Side-chain replacements in a nanobody modelled against a SEL1-like repeat protein

The target is a SEL1-like repeat protein from Alphaproteobacteria, possibly a single domain of it.

Target sequence: MGCVDKELEAFVFERLSAARQGQKTALYDLGLLYSAGQGVEKNNIEAYKFFNLAARRGLKRAKVDLHDVSKIMKGTEIKEAKQKCKDWLHL

Starting nanobody, numbered sequentially like the target: QVQLVESGGGSVQAGGSLRLSCAASGYTLRIKTMGWFRQAPGKEREGVAALMISLEFPYYADSVKGRFTVSLDNAKNTVYLQMNSLKPEDTALYYCAAPRRLSSPLTSEKEVDYWGQGTQVTVSA

A model of the two together, with the target as the first chain:
Amino acid sequence: MGCVDKELEAFVFERLSAARQGQKTALYDLGLLYSAGQGVEKNNIEAYKFFNLAARRGLKRAKVDLHDVSKIMKGTEIKEAKQKCKDWLHL
Amino acid sequence: QVQLVESGGGSVQAGGSLRLSCAASGYTLRIKTMGWFRQAPGKEREGVAALMISLEFPYYADSVKGRFTVSLDNAKNTVYLQMNSLKPEDTALYYCAAPRRLSSPLTSEKEVDYWGQGTQVTVSA
Repeated sequence: MGCVDKELEAFVFERLSAARQGQKTALYDLGLLYSAGQGVEKNNIEAYKFFNLAARRGLKRAKVDLHDVSKIMKGTEIKEAKQKCKDWLHL
Repeated sequence: QVQLVESGGGSVQAGGSLRLSCAASGYTLRIKTMGWFRQAPGKEREGVAALMISLEFPYYADSVKGRFTVSLDNAKNTVYLQMNSLKPEDTALYYCAAPRRLSSPLTSEKEVDYWGQGTQVTVSA
């Protein structure tokens, strides 16, 4: 694991904090990071969740990425991601 | 349908600087990373630098760290490569690239969907 990986992991932690505060750009950034496995293990379910949350906050570009990631997901994975969105919104 | 257009190449003496530009046009909402590759005469094309655009998070090949800087003008959909302390071994045809997916061009050039035409950089001793 290189220095870039450690910097990116720290960036992910900072984005999580901002996302908890409702920042739509942080939600979108997390979607990108999870979809690519950058600074976190690649996870399409988390990517879908964060893109969906960002899109709900009015970030139009997140709708494009939500659609793209959904194309490579199983229906059961999408159902799980939608439940995780509901859980996030009730915290 | 994305077009990438490079500019800013030219000739300089060793130690000099150049700034390359890559303007993206067309359906740019899917462009998440833009990067730079280069191909020297008789060599394979290699990754130089890349920028995760939304994050503004840069990657650099070891050979250019500390000398080259990527940056973004988001309003113009343009990524820049500032090249300082140029060496003769930096002589190459430089290409702007955008990968098919959300991956860095430095790690998977075969994932690149869009290439520019290239701009020549020549560094004299």

All structures and outcomes here come from computational prediction and may differ from what an experiment would show.

The first candidate combines R30K in CDR1 with L55M in CDR2, and predicted affinity rises sharply over the starting design. K30 gives up the arginine's packing on target V64 and its salt bridge with D68. M55 keeps the leucine's contacts with target F11, D29 and L33 and adds L32, perhaps because its longer, flexible chain fits this largely hydrophobic patch better. Binder K32 also no longer sits near the like charge of target R61. The pair becomes the baseline.

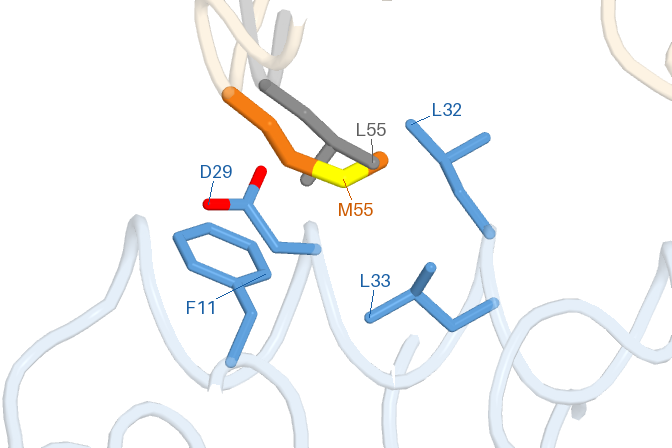
L55M beside target F11, D29, L32 and L33, with the old side chain gray, the new one orange and target residues blue. These views use one predicted model apiece and draw its polar contacts as dashes; the text follows the consensus of the predictions, so the two can differ.

With K30D and F57V, the nanobody is much less likely to bind, by the model. No reliable pose emerges. K30 has no steady contact to lose, whereas F57 in CDR2 lies against target E7, L8 and F11, a helical surface that valine is probably too small to cover.

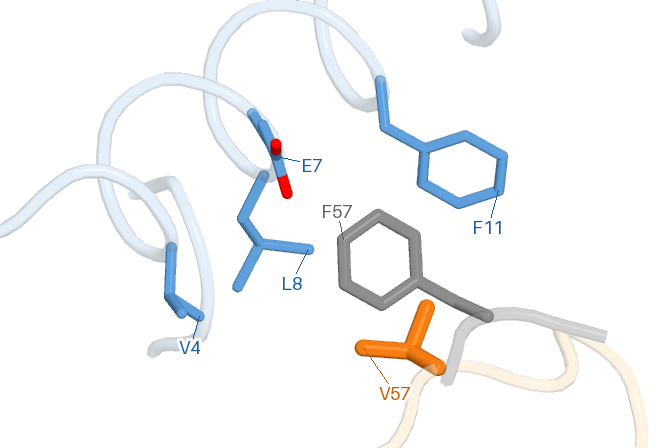
F57V with target V4, E7, L8 and F11.

Y59G in CDR2 and P105L in CDR3 together rank higher. Y59 had packed on target V4 and hydrogen bonded to Q38, which P105 also touched, and neither new residue contacts the target steadily. Instead, binder L102 packs on Q38 and S104 forms backbone and side-chain hydrogen bonds with it. The replacements may let CDR3 settle against this target loop, and both enter the baseline.

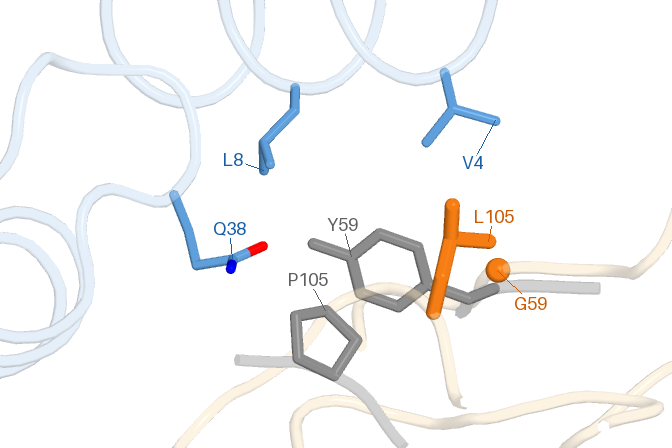
Y59G and P105L with target V4, L8 and Q38.

Predicted affinity falls with S103R and S104T in CDR3. S103 only grazes target Q38, but S104 hydrogen bonds to it, and neither new residue holds a contact. Losing those bonds is a plausible cause, although threonine retains a hydroxyl and the arginine may share responsibility.

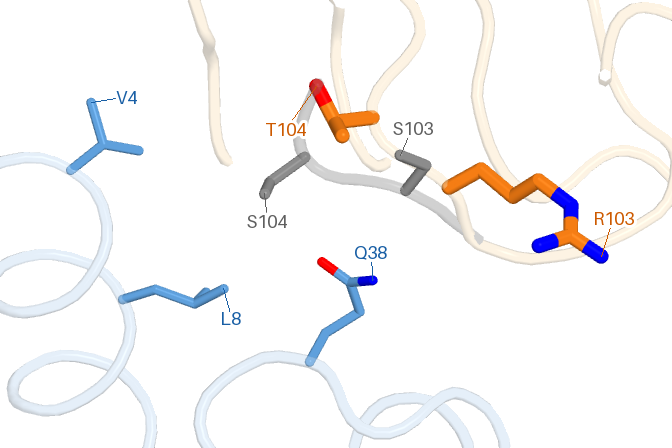
S103R and S104T with target V4, L8 and Q38.

A candidate carrying L29F and G59Y ranks far worse. F29 in CDR1 reaches target V64, where the leucine had no steady contact, and Y59 returns to V4. However, binder L102 and S104 lose their hold on target Q38. This mirrors the earlier gain and suggests that tyrosine at 59 hinders the CDR3 arrangement.

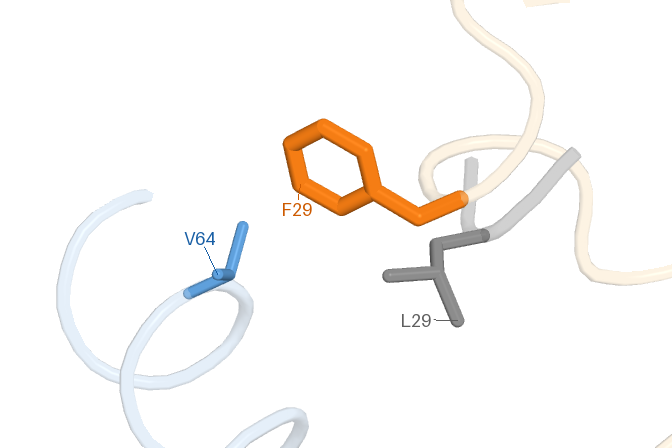
L29F beside target V64.

F57W with L102F is expected to be a weaker binder. W57 preserves the packing on target E7, L8 and F11. L102 had contacted target L32, L33, A36 and Q38, but F102 retains only L32, as though the ring cannot sit as the leucine does. Binder K32 also loses a hydrogen bond to target Y28, and S104 its backbone bond to Q38.

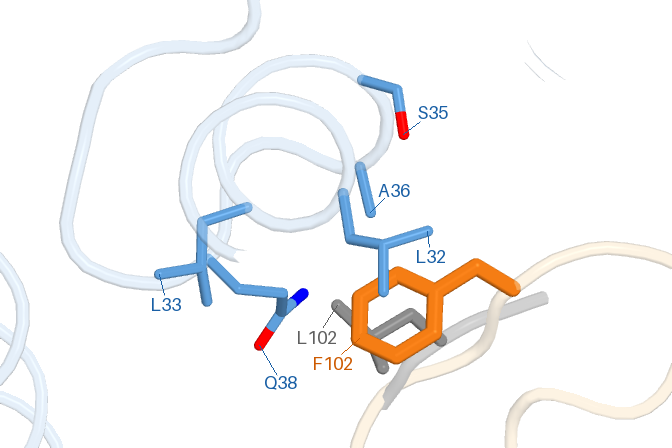
L102F with target L32, L33, S35, A36 and Q38.

Next come M55W and L102I, and the ranking drops steeply. The model cannot place this nanobody with confidence. Both original residues pack on target L32 and L33, so a bulky indole and a chain that branches nearer the backbone might each disturb the same patch.

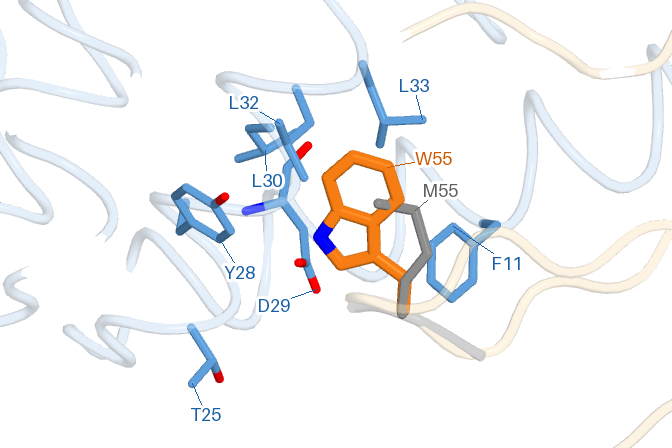
M55W laid onto the baseline pose, with target F11, T25, Y28, D29, L30, L32 and L33.

Pairing K30R with F57S makes binding far less likely, by the model. The pose is again uncertain. Arginine at 30 was compatible with the starting interface, so suspicion falls on the small, polar serine, which cannot supply a ring's packing against target E7, L8 and F11.

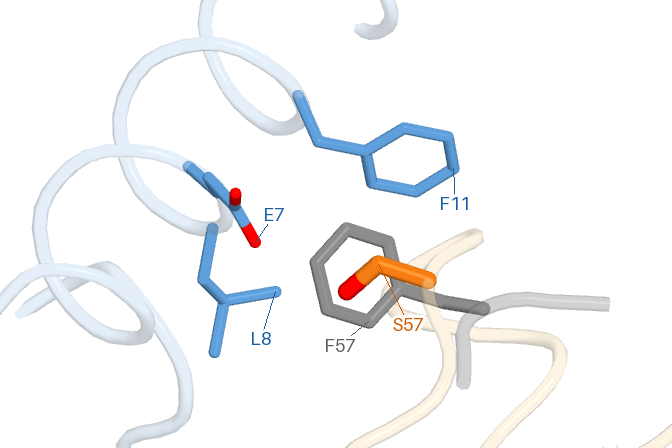
F57S laid onto the baseline pose, with target E7, L8 and F11.

The candidate with K30G and S104G ranks lower. Position 30 remains without a steady contact, while G104 only brushes target A36 and Q38 in place of the serine's hydrogen bonds. The pose shifts, possibly because the glycines loosen their loops.

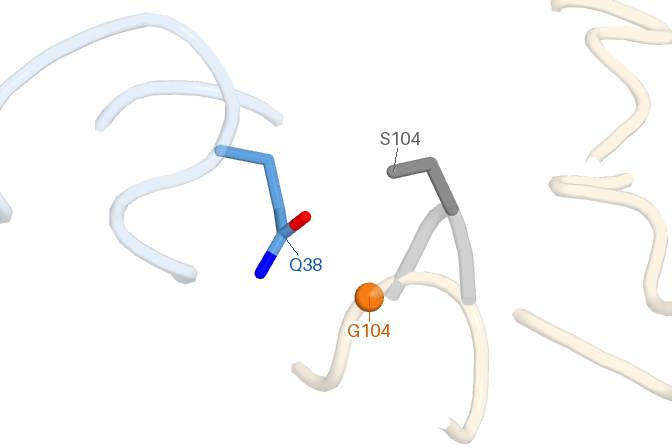
S104G near target Q38, with the old binder laid onto the new pose.

When F57V accompanies L102G, predicted affinity falls sharply. No dependable pose is found. The pair removes the ring that covers target E7, L8 and F11 and the side chain that covers L32, L33 and A36, presumably stripping away too much hydrophobic contact.

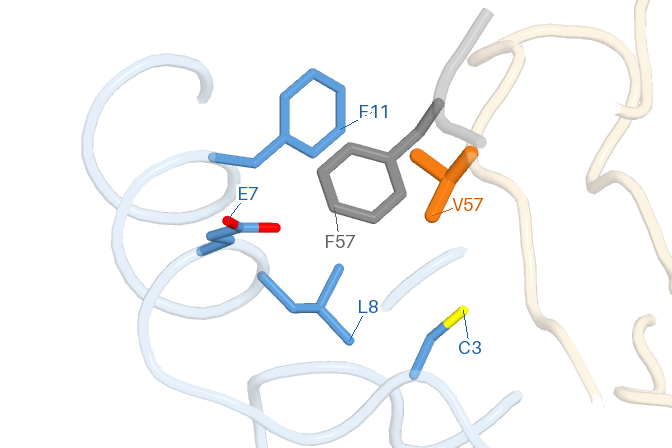
F57V with target C3, E7, L8 and F11.

S54Y and M55Y, neighbours in CDR2, give a much weaker expected binder. Its placement is unresolved. In the baseline, S54 packs on target Y28 and hydrogen bonds to D29, next to the patch that M55 occupies. Adjacent aromatic rings may be more than this space can hold.

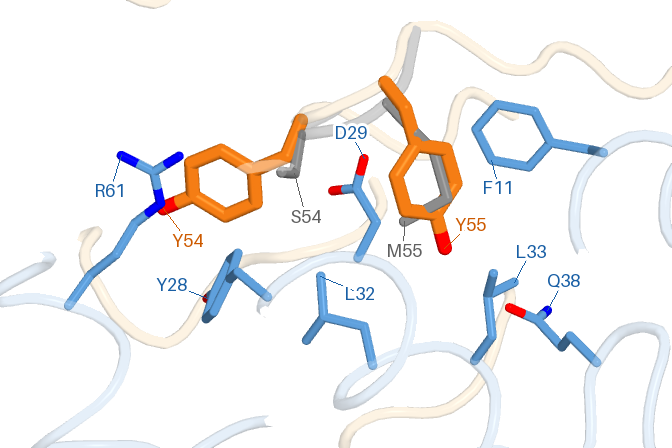
S54Y and M55Y with target F11, Y28, D29, L32, L33, Q38 and R61.

With S54R and S104Y, the ranking is essentially unchanged. R54 keeps the packing on target Y28 and forms a salt bridge with D29, but approaches the like charge of R15. Y104 trades the serine's side-chain hydrogen bond for packing on target V4 and L8, keeping the backbone bond to Q38, and binder M52 gains contact with target L33. Gains and costs may cancel, and the baseline stands.

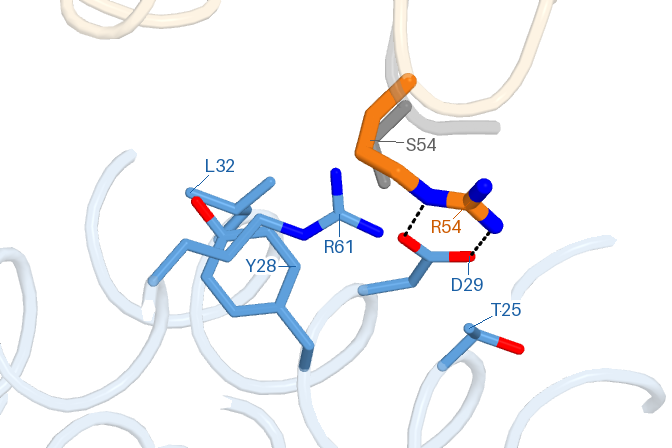
S54R with target T25, Y28, D29, L32 and R61.

M55L together with S104G ranks far lower. The model settles on no convincing pose. Leucine at 55 did not reach target L32 in the starting design, and glycine lacks the hydroxyl that bonds to Q38, so the pair may weaken separate parts of the interface at once.

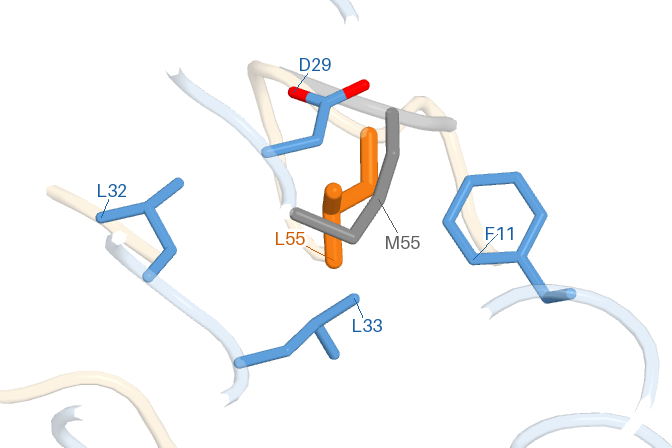
M55L with target F11, D29, L32 and L33.

Predicted affinity holds about level for F57Y and S104G. Y57 packs on target L8 and F11 and hydrogen bonds to the L8 backbone, though it leaves E7. G104 makes only glancing contact with target Q38. Either the tyrosine compensates or the serine's bonds are dispensable here, and neither replacement is kept.

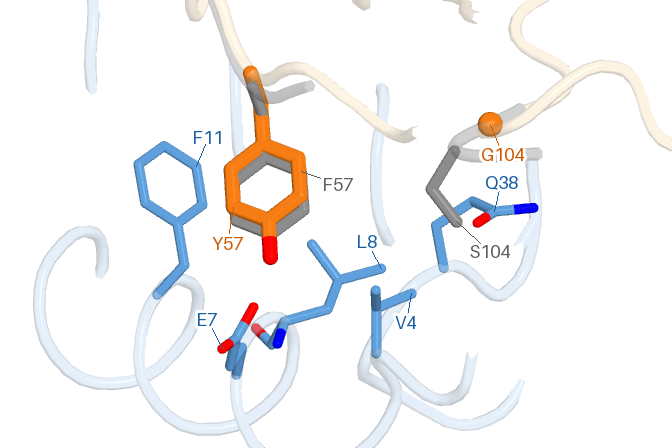
F57Y and S104G with target V4, E7, L8, F11 and Q38.

The combination of F57W and S103T is more likely to bind, by the model. W57 meets the same target residues as phenylalanine, E7, L8 and F11, with a broader ring, and T103 still only skims Q38. Binder L102 exchanges packing on Q38 for a backbone hydrogen bond, while the K32 bond to target Y28 and the S104 backbone bond to Q38 disappear. These contacts do not clearly explain the gain, but it suggests that L102F was the liability in the earlier W57 candidate. Both replacements join the baseline.

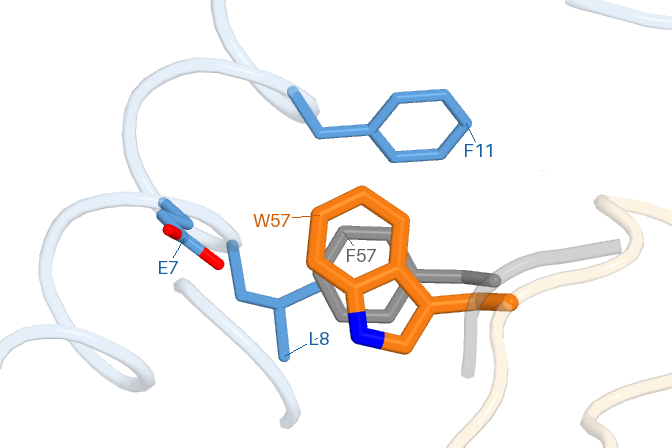
F57W with target E7, L8 and F11.

Restoring starting residues through M55L and L105P lowers predicted affinity greatly. L55 keeps target F11, D29 and L33 but misses L32, and position 105 has no steady contact either way. Binder M52 now touches target Q38, while L102 loses both L33 and its backbone bond to Q38. Proline may constrain CDR3, but the result also fits a preference for methionine at 55.

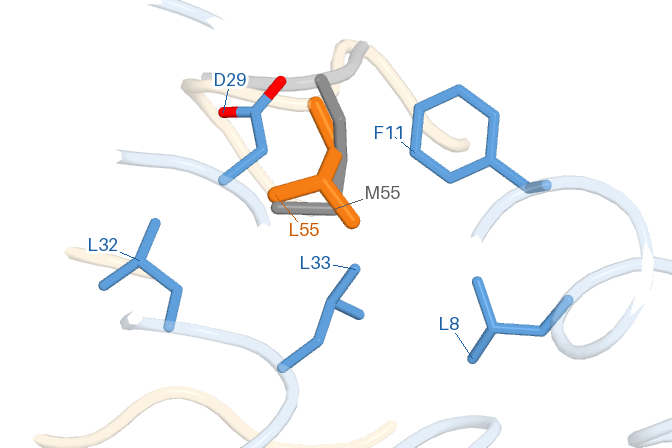
M55L with target L8, F11, D29, L32 and L33.

L102I with T103F ranks far worse than the baseline. I102 still packs on target L32, L33 and A36, and touches Q38 without the leucine's backbone bond, while F103, like the threonine, scarcely meets Q38. Binder S104 gains hydrogen bonds to Q38, and L29 loses contact with target R61. The contacts give no clear reason for so large a fall.

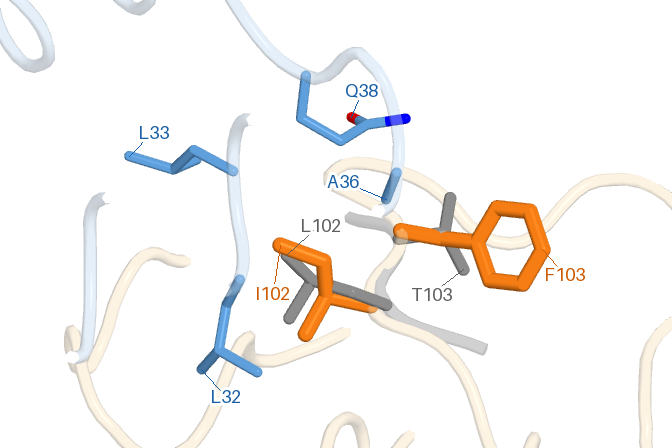
L102I and T103F with target L32, L33, A36 and Q38.

The best design carries R30K, L55M, F57W, Y59G, S103T and P105L. It ranks far above the start, with a confidently predicted interface.

Final nanobody: QVQLVESGGGSVQAGGSLRLSCAASGYTLKIKTMGWFRQAPGKEREGVAALMISMEWPGYADSVKGRFTVSLDNAKNTVYLQMNSLKPEDTALYYCAAPRRLTSLLTSEKEVDYWGQGTQVTVSA

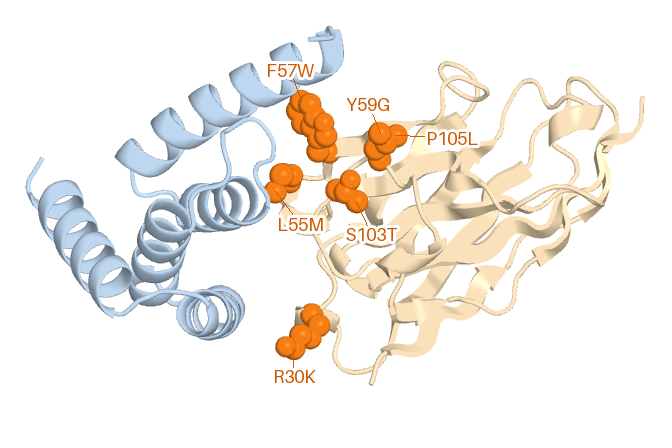
The final complex, with the target pale blue, the binder pale orange and side chains that differ from the start as orange spheres.

Against this target, the predictions favor hydrophobic side chains of particular shapes at binder positions 55, 57 and 102. Methionine at 55 spans target F11, D29, L32 and L33. An aromatic ring at 57, tryptophan in the best design, covers E7, L8 and F11. Leucine at 102 packs on L32, L33 and A36, with a backbone bond to Q38. Around this core in the final model, binder S54 hydrogen bonds to target D29, binder L29 rests on target R61, and binder K30 and K32 form salt bridges with target D68 and D65, although the K30 bridge is not consistent across designs. Glycine at 59 with leucine at 105 appears to help CDR3 approach Q38.

The predictions disfavor valine or serine at 57, leucine or an aromatic ring at 55, and phenylalanine, isoleucine or glycine at 102. Candidates with arginine or phenylalanine at 103, or with Y59 or P105 restored, also rank lower. Because every replacement is tested in a pair, these preferences remain inferences about individual positions.